The binder, a nanobody, covered a patch of strands and loops on an mRNA interferase from Bacteroidota. Its CDR3 lay along the target's main chain and over basic and polar side chains, while CDR1, CDR2 and part of the framework met the neighboring loops.

Target sequence: MVTKPFEIYLANLNQKKGHEVGKTRPVVVVHSQLIEGLLTTSMICPITTQLSSATLLRVHIPFQDAATTGLSGPSDVIVDQIRSIDNQRLIKKLGELPSAQAEQLQKNLQTILAV

Starting nanobody: QVQLVESGGGLVQAGGTLKLSCAASGSILIFSLMAWYRQAPGKQRELVASINSGDIAEYADSVKGRFTISKDNAENTLYLRMNSLKPEDTAVYYCKAIRDTPDIFRPYWGQGTQVTVSS

Here is the predicted structure of the unmutated complex.
């Protein structure tokens, strides 16, 4: 399986408890296309429907992009919860982050990573 | 385990009005987002409208100005009022709710209710 930057997947983030059904959530892939296909893991940020005021730690995804993103409504990318997961945890592709939000996410990641 | 049950579908002539209900078996205050989807024969399921816990409603362009999503927290029910119905609105309509906390993300789906709009 090869994941690409800014693809949105449904992912199982539950590591050890099979009956914690609610741990499956949308995530956005954030690793560079330069390492595409080199790893069995993907770097991701989780997505939440619990919206927050616009901050460095959130990238807002508006309702009108639902056909492109596959999300159920307005959502936030949780930028500071970036992590690596095994590709086996990726259940299905939901869509892609639109270019405007992808650019904002790159900027926010650069800032919180001090690069 | 919360269950969602849709009702209020049926056959209506073009230009008519229907009000769909989605009754939850428990409190809807636990949901960060509730939504209506629809699926026409041979098409993908599409998002029609959503409402969040802060009562912010959003609509697909195809239904703006004709449909109104609302919820009643006391009755634990989500609604979709559909005015000026068109044959293109013919679909099975599904209720969706999302519980989203730091530890839990869980979608719930209803069984769907058929809406048929004749010309």
């Amino acid at each position: 399986m090869v994941t690409k930057p800014f693809e949105i997947y449904l992912a199982n983030l539950n590591q050890k408890k099979g009956h914690e059904v609610g741990k499956t959530r949308p995530v956005v892939v954030v690793h560079s296309q330069l390492i595409e296909g080199l790893l069995t893991t993907s770097m991701i940020c989780p997505i939440t429907t619990q919206l927050s005021s616009a901050t460095l730690l959130r990238v807002h995804i508006p309702f009108q992009d639902a056909a492109t993103t596959g999300l159920s409504g307005p959502s936030d990318v949780i930028v500071d919860q970036i992590r690596s997961i095994d590709n086996q945890r990726l259940i299905k592709k939901l869509g892609e982050l639109p270019s405007a939000q992808a650019e904002q996410l790159q900027k926010n990641l650069q800032t919180i990573l001090a690069v | 385990q919360v269950q969602l049950v849709e009702s209020g579908g049926g056959l209506v002539q073009a230009g008519g009005t229907l009000k769909l209900s989605c009754a939850a078996s428990g409190s809807i205050l636990i949901f960060s987002l509730m939504a209506w989807y629809r699926q026409a024969p041979g098409k993908q399921r599409e998002l029609v409208a959503s409402i969040n816990s802060g009562d912010i409603a959003e609509y697909a362009d195809s239904v703006k100005g004709r449909f109104t999503i609302s919820k009643d927290n006391a009755e634990n029910t989500l609604y979709l009022r559909m005015n000026s119905l068109k044959p293109e609105d013919t679909a099975v309509y599904y209720c969706k709710a999302i519980r989203d906390t730091p530890d839990i993300f869980r979608p719930y789906w209803g069984q769907g209710t058929q809406v048929t709009v004749s010309s």

Residues were numbered sequentially along each chain, not by an antibody scheme. All structures and changes in binding were computed, and none was measured in the laboratory. Each step mutated the template, meaning the best design up to that point.

## Step 1

L33Q+I98V+F105Y altered CDR1 and CDR3. L33 had packed against the target's T49 and P74, I98 had grazed T49 and S72, and F105 had rested on T24, R25 and P26. The combination was predicted to destabilize the complex and was dropped. No reliable binding pose emerged. Placing a polar amide at a nonpolar packing position may have contributed, but L33Q was not isolated.

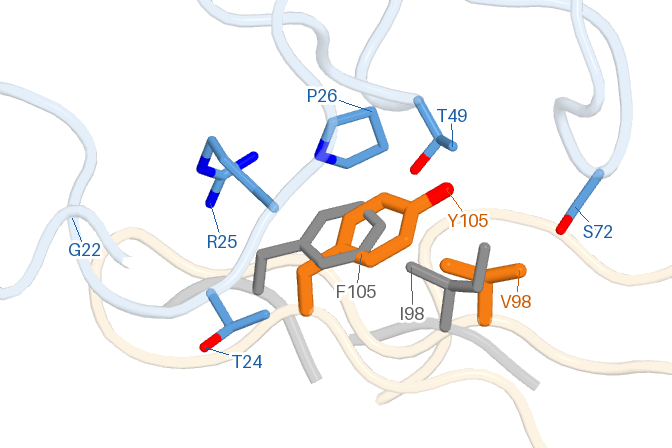
Binder F105Y and I98V near target G22, T24–P26, T49 and S72, with old side chains gray, new ones orange and target residues blue. The close-ups each come from a single predicted structure, whose polar contacts are dashed; the text counts only contacts that most of the models share.

## Step 2

Y59W enlarged a CDR2 residue that had only brushed the target's F63. It was predicted to stabilize the complex, and the variant became the template. The tryptophan's contact with F63 was equally marginal, so the contacts did not explain the gain.

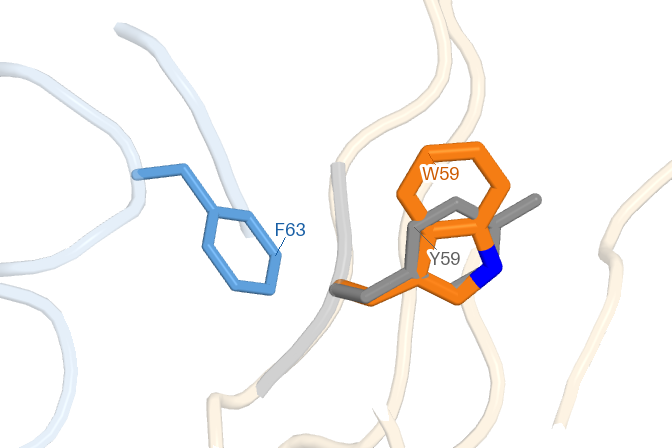
Binder Y59W beside target F63.

## Step 3

E58D+P102R+F105Y+P107S changed CDR2 and CDR3. E58 had packed on the target's F63, P102 had formed a main-chain hydrogen bond with G22, F105 had covered T24–P26, and P107 had lacked a steady contact. Together, these mutations were predicted to stabilize the complex, and all were carried forward.

D58 stayed on F63, R102 merely grazed K23, and S107 made no lasting contact. Y105 retained the aromatic packing and now made the main-chain bond with G22, while the backbone of binder W59 bonded to the target's Q64. Removing the prolines may have let CDR3 settle differently, although no single mutation could be credited.

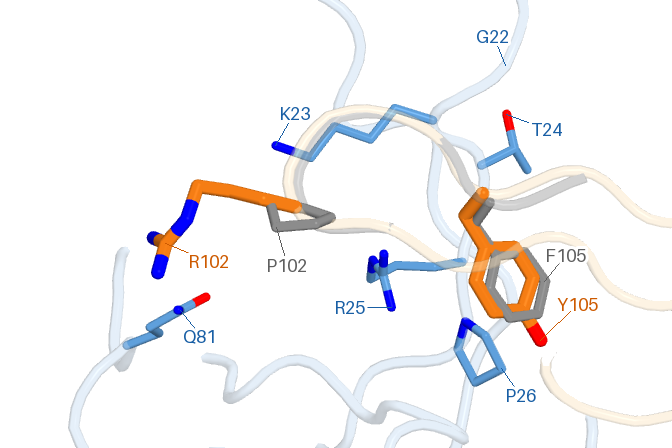
Binder F105Y and P102R near target G22–P26 and Q81.

## Step 4

I98E+R102G+R106L fell entirely within CDR3. I98 had lightly touched the target's T49 and S72, R102 had grazed K23, and R106 had packed on G22. Strong destabilization of the complex was predicted, and the template was kept.

E98 hydrogen-bonded to S72, the G102 backbone bonded to R25, and L106 packed on V21 and G22. However, binder L33 lost its packing on T49, and the backbones of W59 and T101 lost their bonds to Q64 and R25. The new contacts seemingly came at the expense of the wider fit.

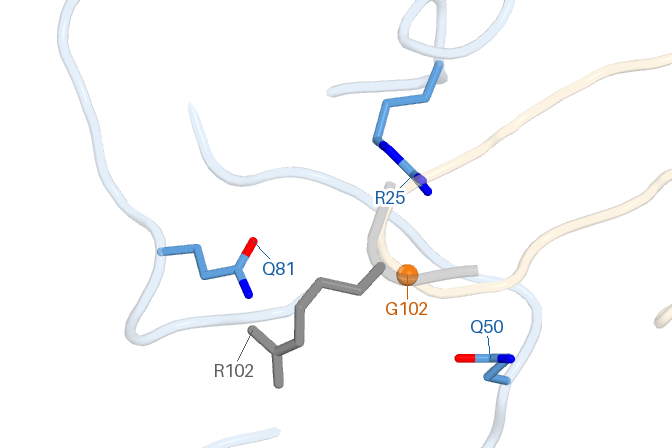
Binder R102G near target R25, Q50 and Q81.

## Step 5

A35E+R102N+R106L replaced a CDR1 alanine at the edge of the target's S72, along with the arginines beside K23 and G22. The set was predicted to destabilize the complex severely and was discarded. The variant could not be placed with confidence. A larger, charged side chain may have fitted poorly at position 35, though R106L, shared with step 4, was also suspect.

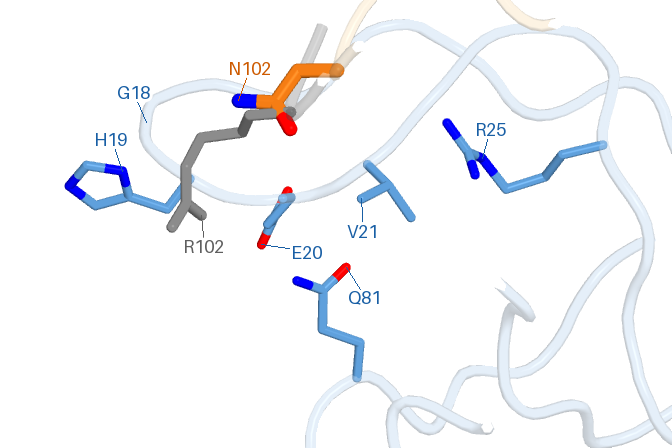
Binder R102N near target G18–V21, R25 and Q81.

## Step 6

W59Y restored the original tyrosine at a position whose backbone bonded to the target's Q64. Predicted stability was essentially unchanged, and the template retained W59. Y59 made the same bond, as a main-chain interaction would allow. Tryptophan therefore appeared to offer no clear advantage in this background, despite step 2.

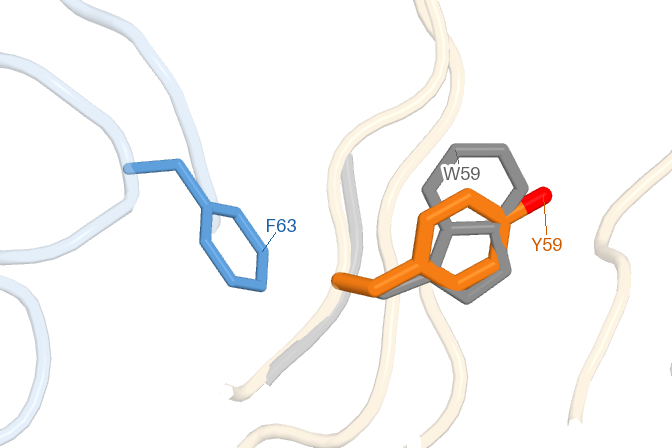
Binder W59Y beside target F63.

## Step 7

W59I+K96N+D100T+Y105L reached across the interface. W59 had bonded to the target's Q64, K96 to S72, and Y105 to G22 while covering T24–P26. D100 had formed a salt bridge with R25 and hydrogen bonds with T48, T49 and the Q50 residue, the last through its own backbone. These mutations were predicted to destabilize the complex greatly and were not kept. No dependable pose was obtained. Losing the carboxylate and the aromatic ring together was a plausible cause, but the effects could not be separated.

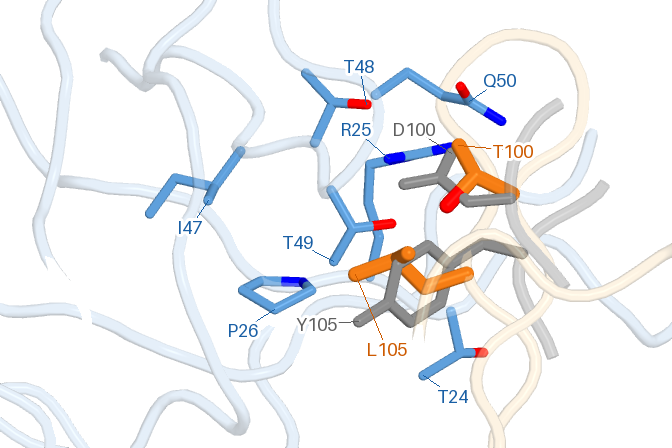
Binder Y105L and D100T, overlaid on the template's pose, near target T24–P26 and I47–Q50.

## Step 8

D58N+D100G+D103E exchanged aspartates that had packed on the target's F63, bridged to R25 and brushed K23, respectively. A large destabilization was predicted, leaving the template in place. The binding mode was unresolved. Glycine could supply neither the salt bridge nor the side-chain hydrogen bonds of D100, making it the likeliest source of the loss.

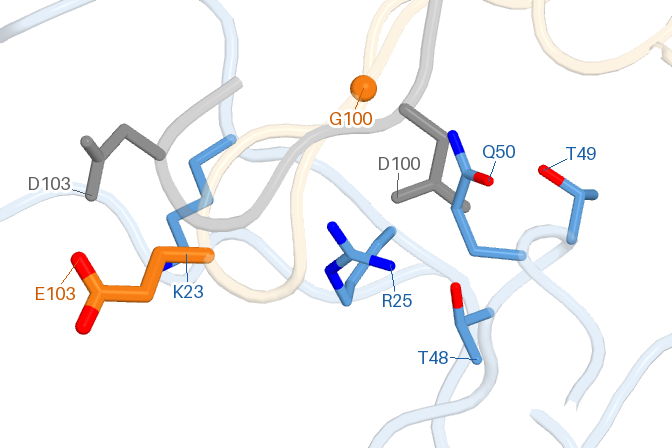
Binder D100G and D103E, overlaid on the template's pose, near target K23, R25 and T48–Q50.

## Step 9

G54D added a charge at a CDR2 position with no persistent target contact. It was predicted neither to stabilize nor to destabilize the complex appreciably, and was not adopted. D54 also stayed clear of the target, presumably leaving the carboxylate in solvent.

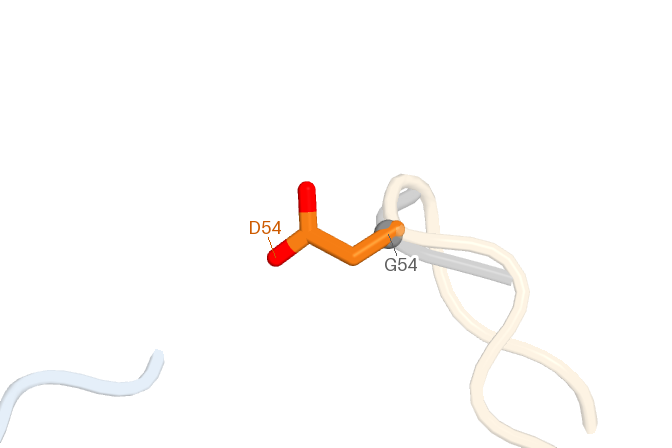
Binder G54D, with no target residue close enough to be drawn.

## Step 10

L33V shortened the CDR1 leucine, which in this template packed on the target's T49, S72 and G73. This single mutation was predicted to destabilize the complex, so leucine remained. V33 reached only T49, and the bond between binder W59 and target Q64 disappeared. Nonpolar character alone seemed insufficient, as leucine's length was probably needed to span the gap to S72 and G73.

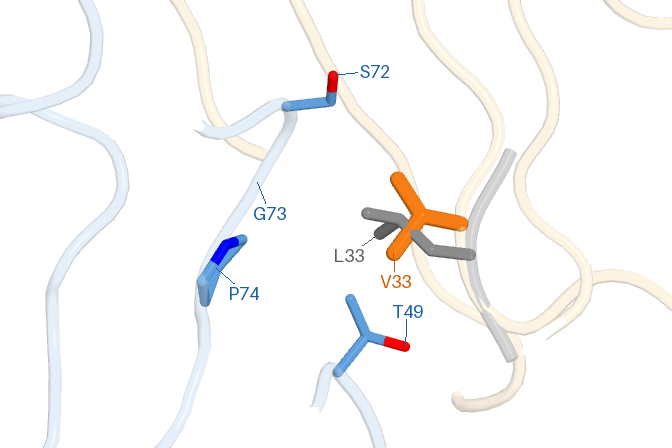
Binder L33V near target T49 and S72–P74.

## Step 11

S50R+K96P+D100E+Y105F involved CDR2 and CDR3. S50 had lain against the target's F63, K96 had bonded to S72, D100 had engaged R25 and T48–Q50, and Y105 had lain along G22 and T24–P26. The prediction was a sharply destabilized complex, and the variant was set aside. No convincing pose was found. Arginine could have crowded F63, proline could have distorted the strand leading into CDR3, or glutamate could have overshot the polar site. Phenylalanine at 105 had already packed well in the starting design.

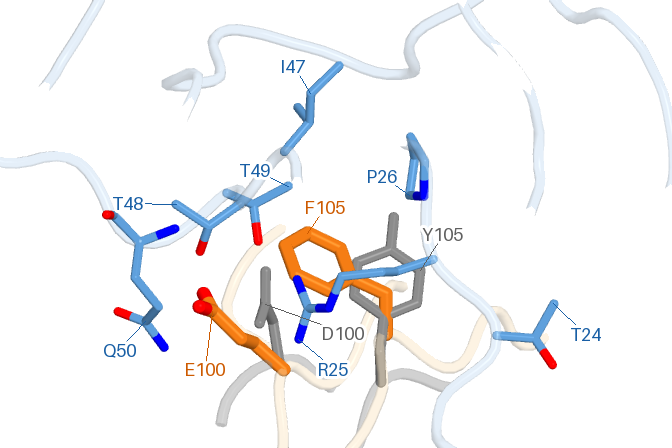
Binder Y105F and D100E, overlaid on the template's pose, near target T24–P26 and I47–Q50.

## Step 12

L33D+D58I+D100S changed a residue in each CDR. L33 had packed on the target's T49, S72 and G73, D58 on F63, and D100 had paired with R25. This combination was predicted to destabilize the complex markedly and was rejected. Its placement remained uncertain. Charge had been added at a packing position and removed beside R25, and either change could have been costly.

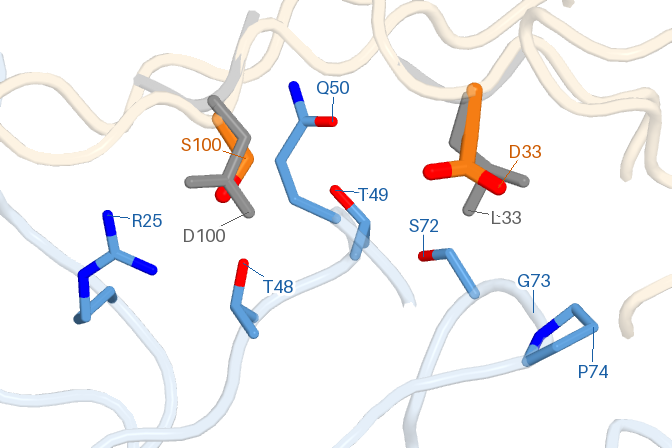
Binder D100S and L33D, overlaid on the template's pose, near target R25, T48–Q50 and S72–P74.

## Step 13

S32H+D100Q+T101Q+Y105S replaced the serine that hydrogen-bonded to the target's T49 and the CDR3 residues that met R25 through a salt bridge, a backbone bond and ring packing. The template stood, because the mutations were predicted to destabilize the complex heavily. There was no trustworthy pose to inspect. Neutral glutamine could not reproduce the salt bridge, nor serine the ring's surface, which probably left R25 poorly complemented.

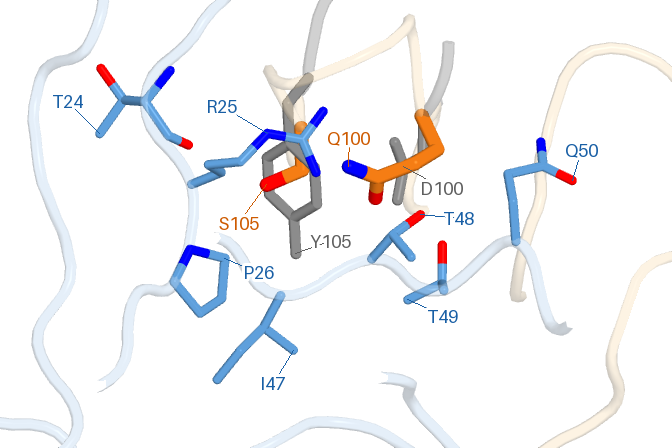
Binder D100Q and Y105S, overlaid on the template's pose, near target T24–P26 and I47–Q50.

## Step 14

Y105T exchanged only the tyrosine that covered the target's T24–P26 and bonded through its backbone to G22. On its own, it was predicted to destabilize the complex profoundly, and tyrosine was retained. The variant lacked a well-defined pose. Since threonine still offered a backbone and a hydroxyl, the broad aromatic face was probably what mattered, consistent with the leucine and serine variants.

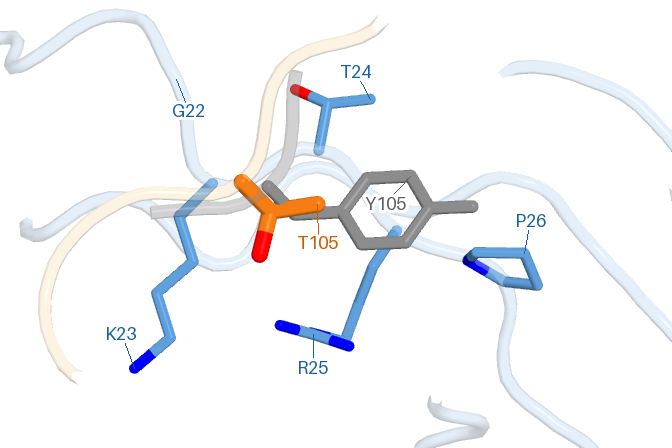
Binder Y105T near target G22–P26.

## Step 15

L29S+R102L+R106F replaced a CDR1 leucine without steady target contact, the arginine grazing the target's K23 and the arginine on G22. Stabilization of the complex was predicted, and this variant became the template.

S29 remained outside the interface, and F106 packed on G22. L102 packed on T48 and Q50 and bonded through its backbone to R25. Binder D100 gained packing on T48 and D103 formed a salt bridge with K23, although the backbone bonds of W59 and T101 were lost. Added nonpolar packing and less positive charge near K23 and R25 may both have helped. Arginine removal alone was an inadequate explanation, given steps 4 and 5.

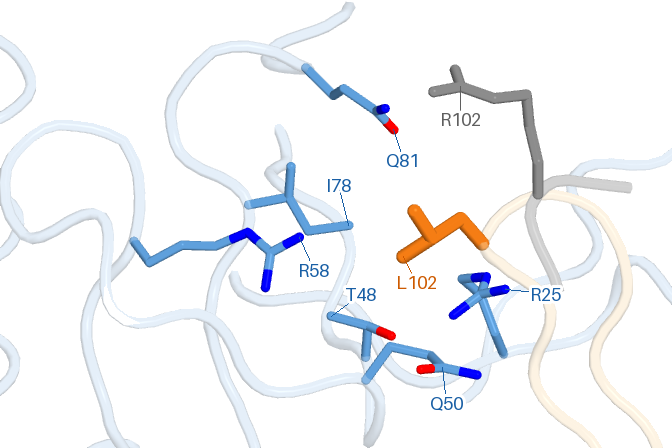
Binder R102L near target R25, T48, Q50, R58, I78 and Q81.

## Step 16

S32G+L33R+D58S altered CDR1 and CDR2. S32 had bonded to the target's T49 and packed on T49 and Q50, L33 had spanned T49, S72 and G73, and D58 had rested on F63. The mutations were predicted to destabilize the complex substantially and were not retained.

G32 scarcely reached T49, while S58 packed on F63 and P74. R33 kept the leucine's packing, extended it to P74, and hydrogen-bonded to S72, S75 and the P74 backbone. However, binder Y37 and K96 lost their bonds to S72, and D100 lost its packing on T48. Arginine may have displaced the existing partners of S72, with glycine loosening the hold on T49.

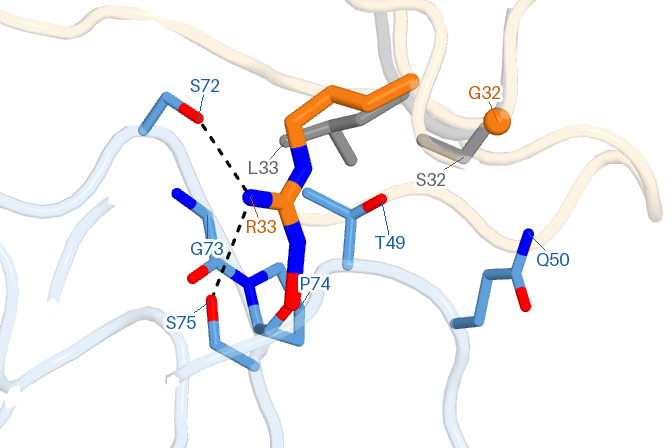
Binder L33R and S32G near target T49, Q50 and S72–S75.

## Final design and target preferences

The best design came from step 15 and carried L29S+E58D+Y59W+P102L+F105Y+R106F+P107S. It was predicted to form a far more stable complex than the starting nanobody, with a confidently modelled interface.

Final nanobody: QVQLVESGGGLVQAGGTLKLSCAASGSISIFSLMAWYRQAPGKQRELVASINSGDIADWADSVKGRFTISKDNAENTLYLRMNSLKPEDTAVYYCKAIRDTLDIYFSYWGQGTQVTVSS

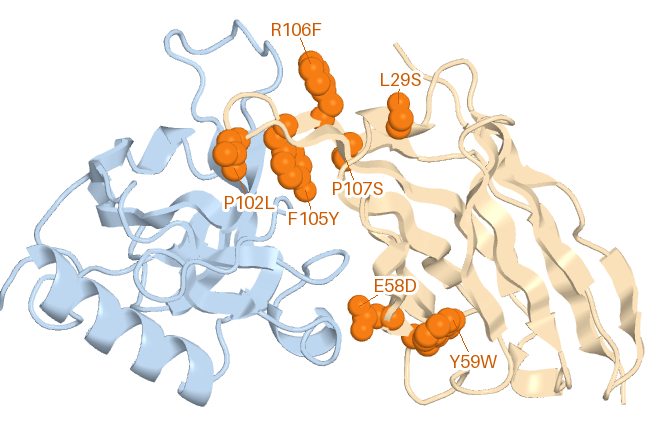
The whole final complex, with the target pale blue, the binder pale orange and side chains differing from the start as orange spheres.

The predictions favored a CDR3 fitted around the target's R25, with an aromatic ring at binder position 105 over T24–P26 and an aspartate at 100 bridging to R25 and bonding to T48 and T49. Leucine at 102 against T48 and Q50, aspartate at 103 facing K23, and phenylalanine at 106 on G22 completed this arrangement, though their separate contributions were unknown.

Across the rest of the site, the favored design placed binder L33 between the target's T49 and G73, S32 against T49, and Y37 and K96 as hydrogen-bond partners of S72. Binder L47, S50 and D58 surrounded the target's F63. Position 54 tolerated aspartate, and 59 accepted tyrosine or tryptophan.

Single mutations argued most directly against shortening L33 or removing the ring at 105. Every replacement of D100, and every polar or charged replacement of L33, also belonged to a variant predicted to be less stable, though always alongside other mutations. New hydrogen bonds were not favored when they came with the loss of established contacts.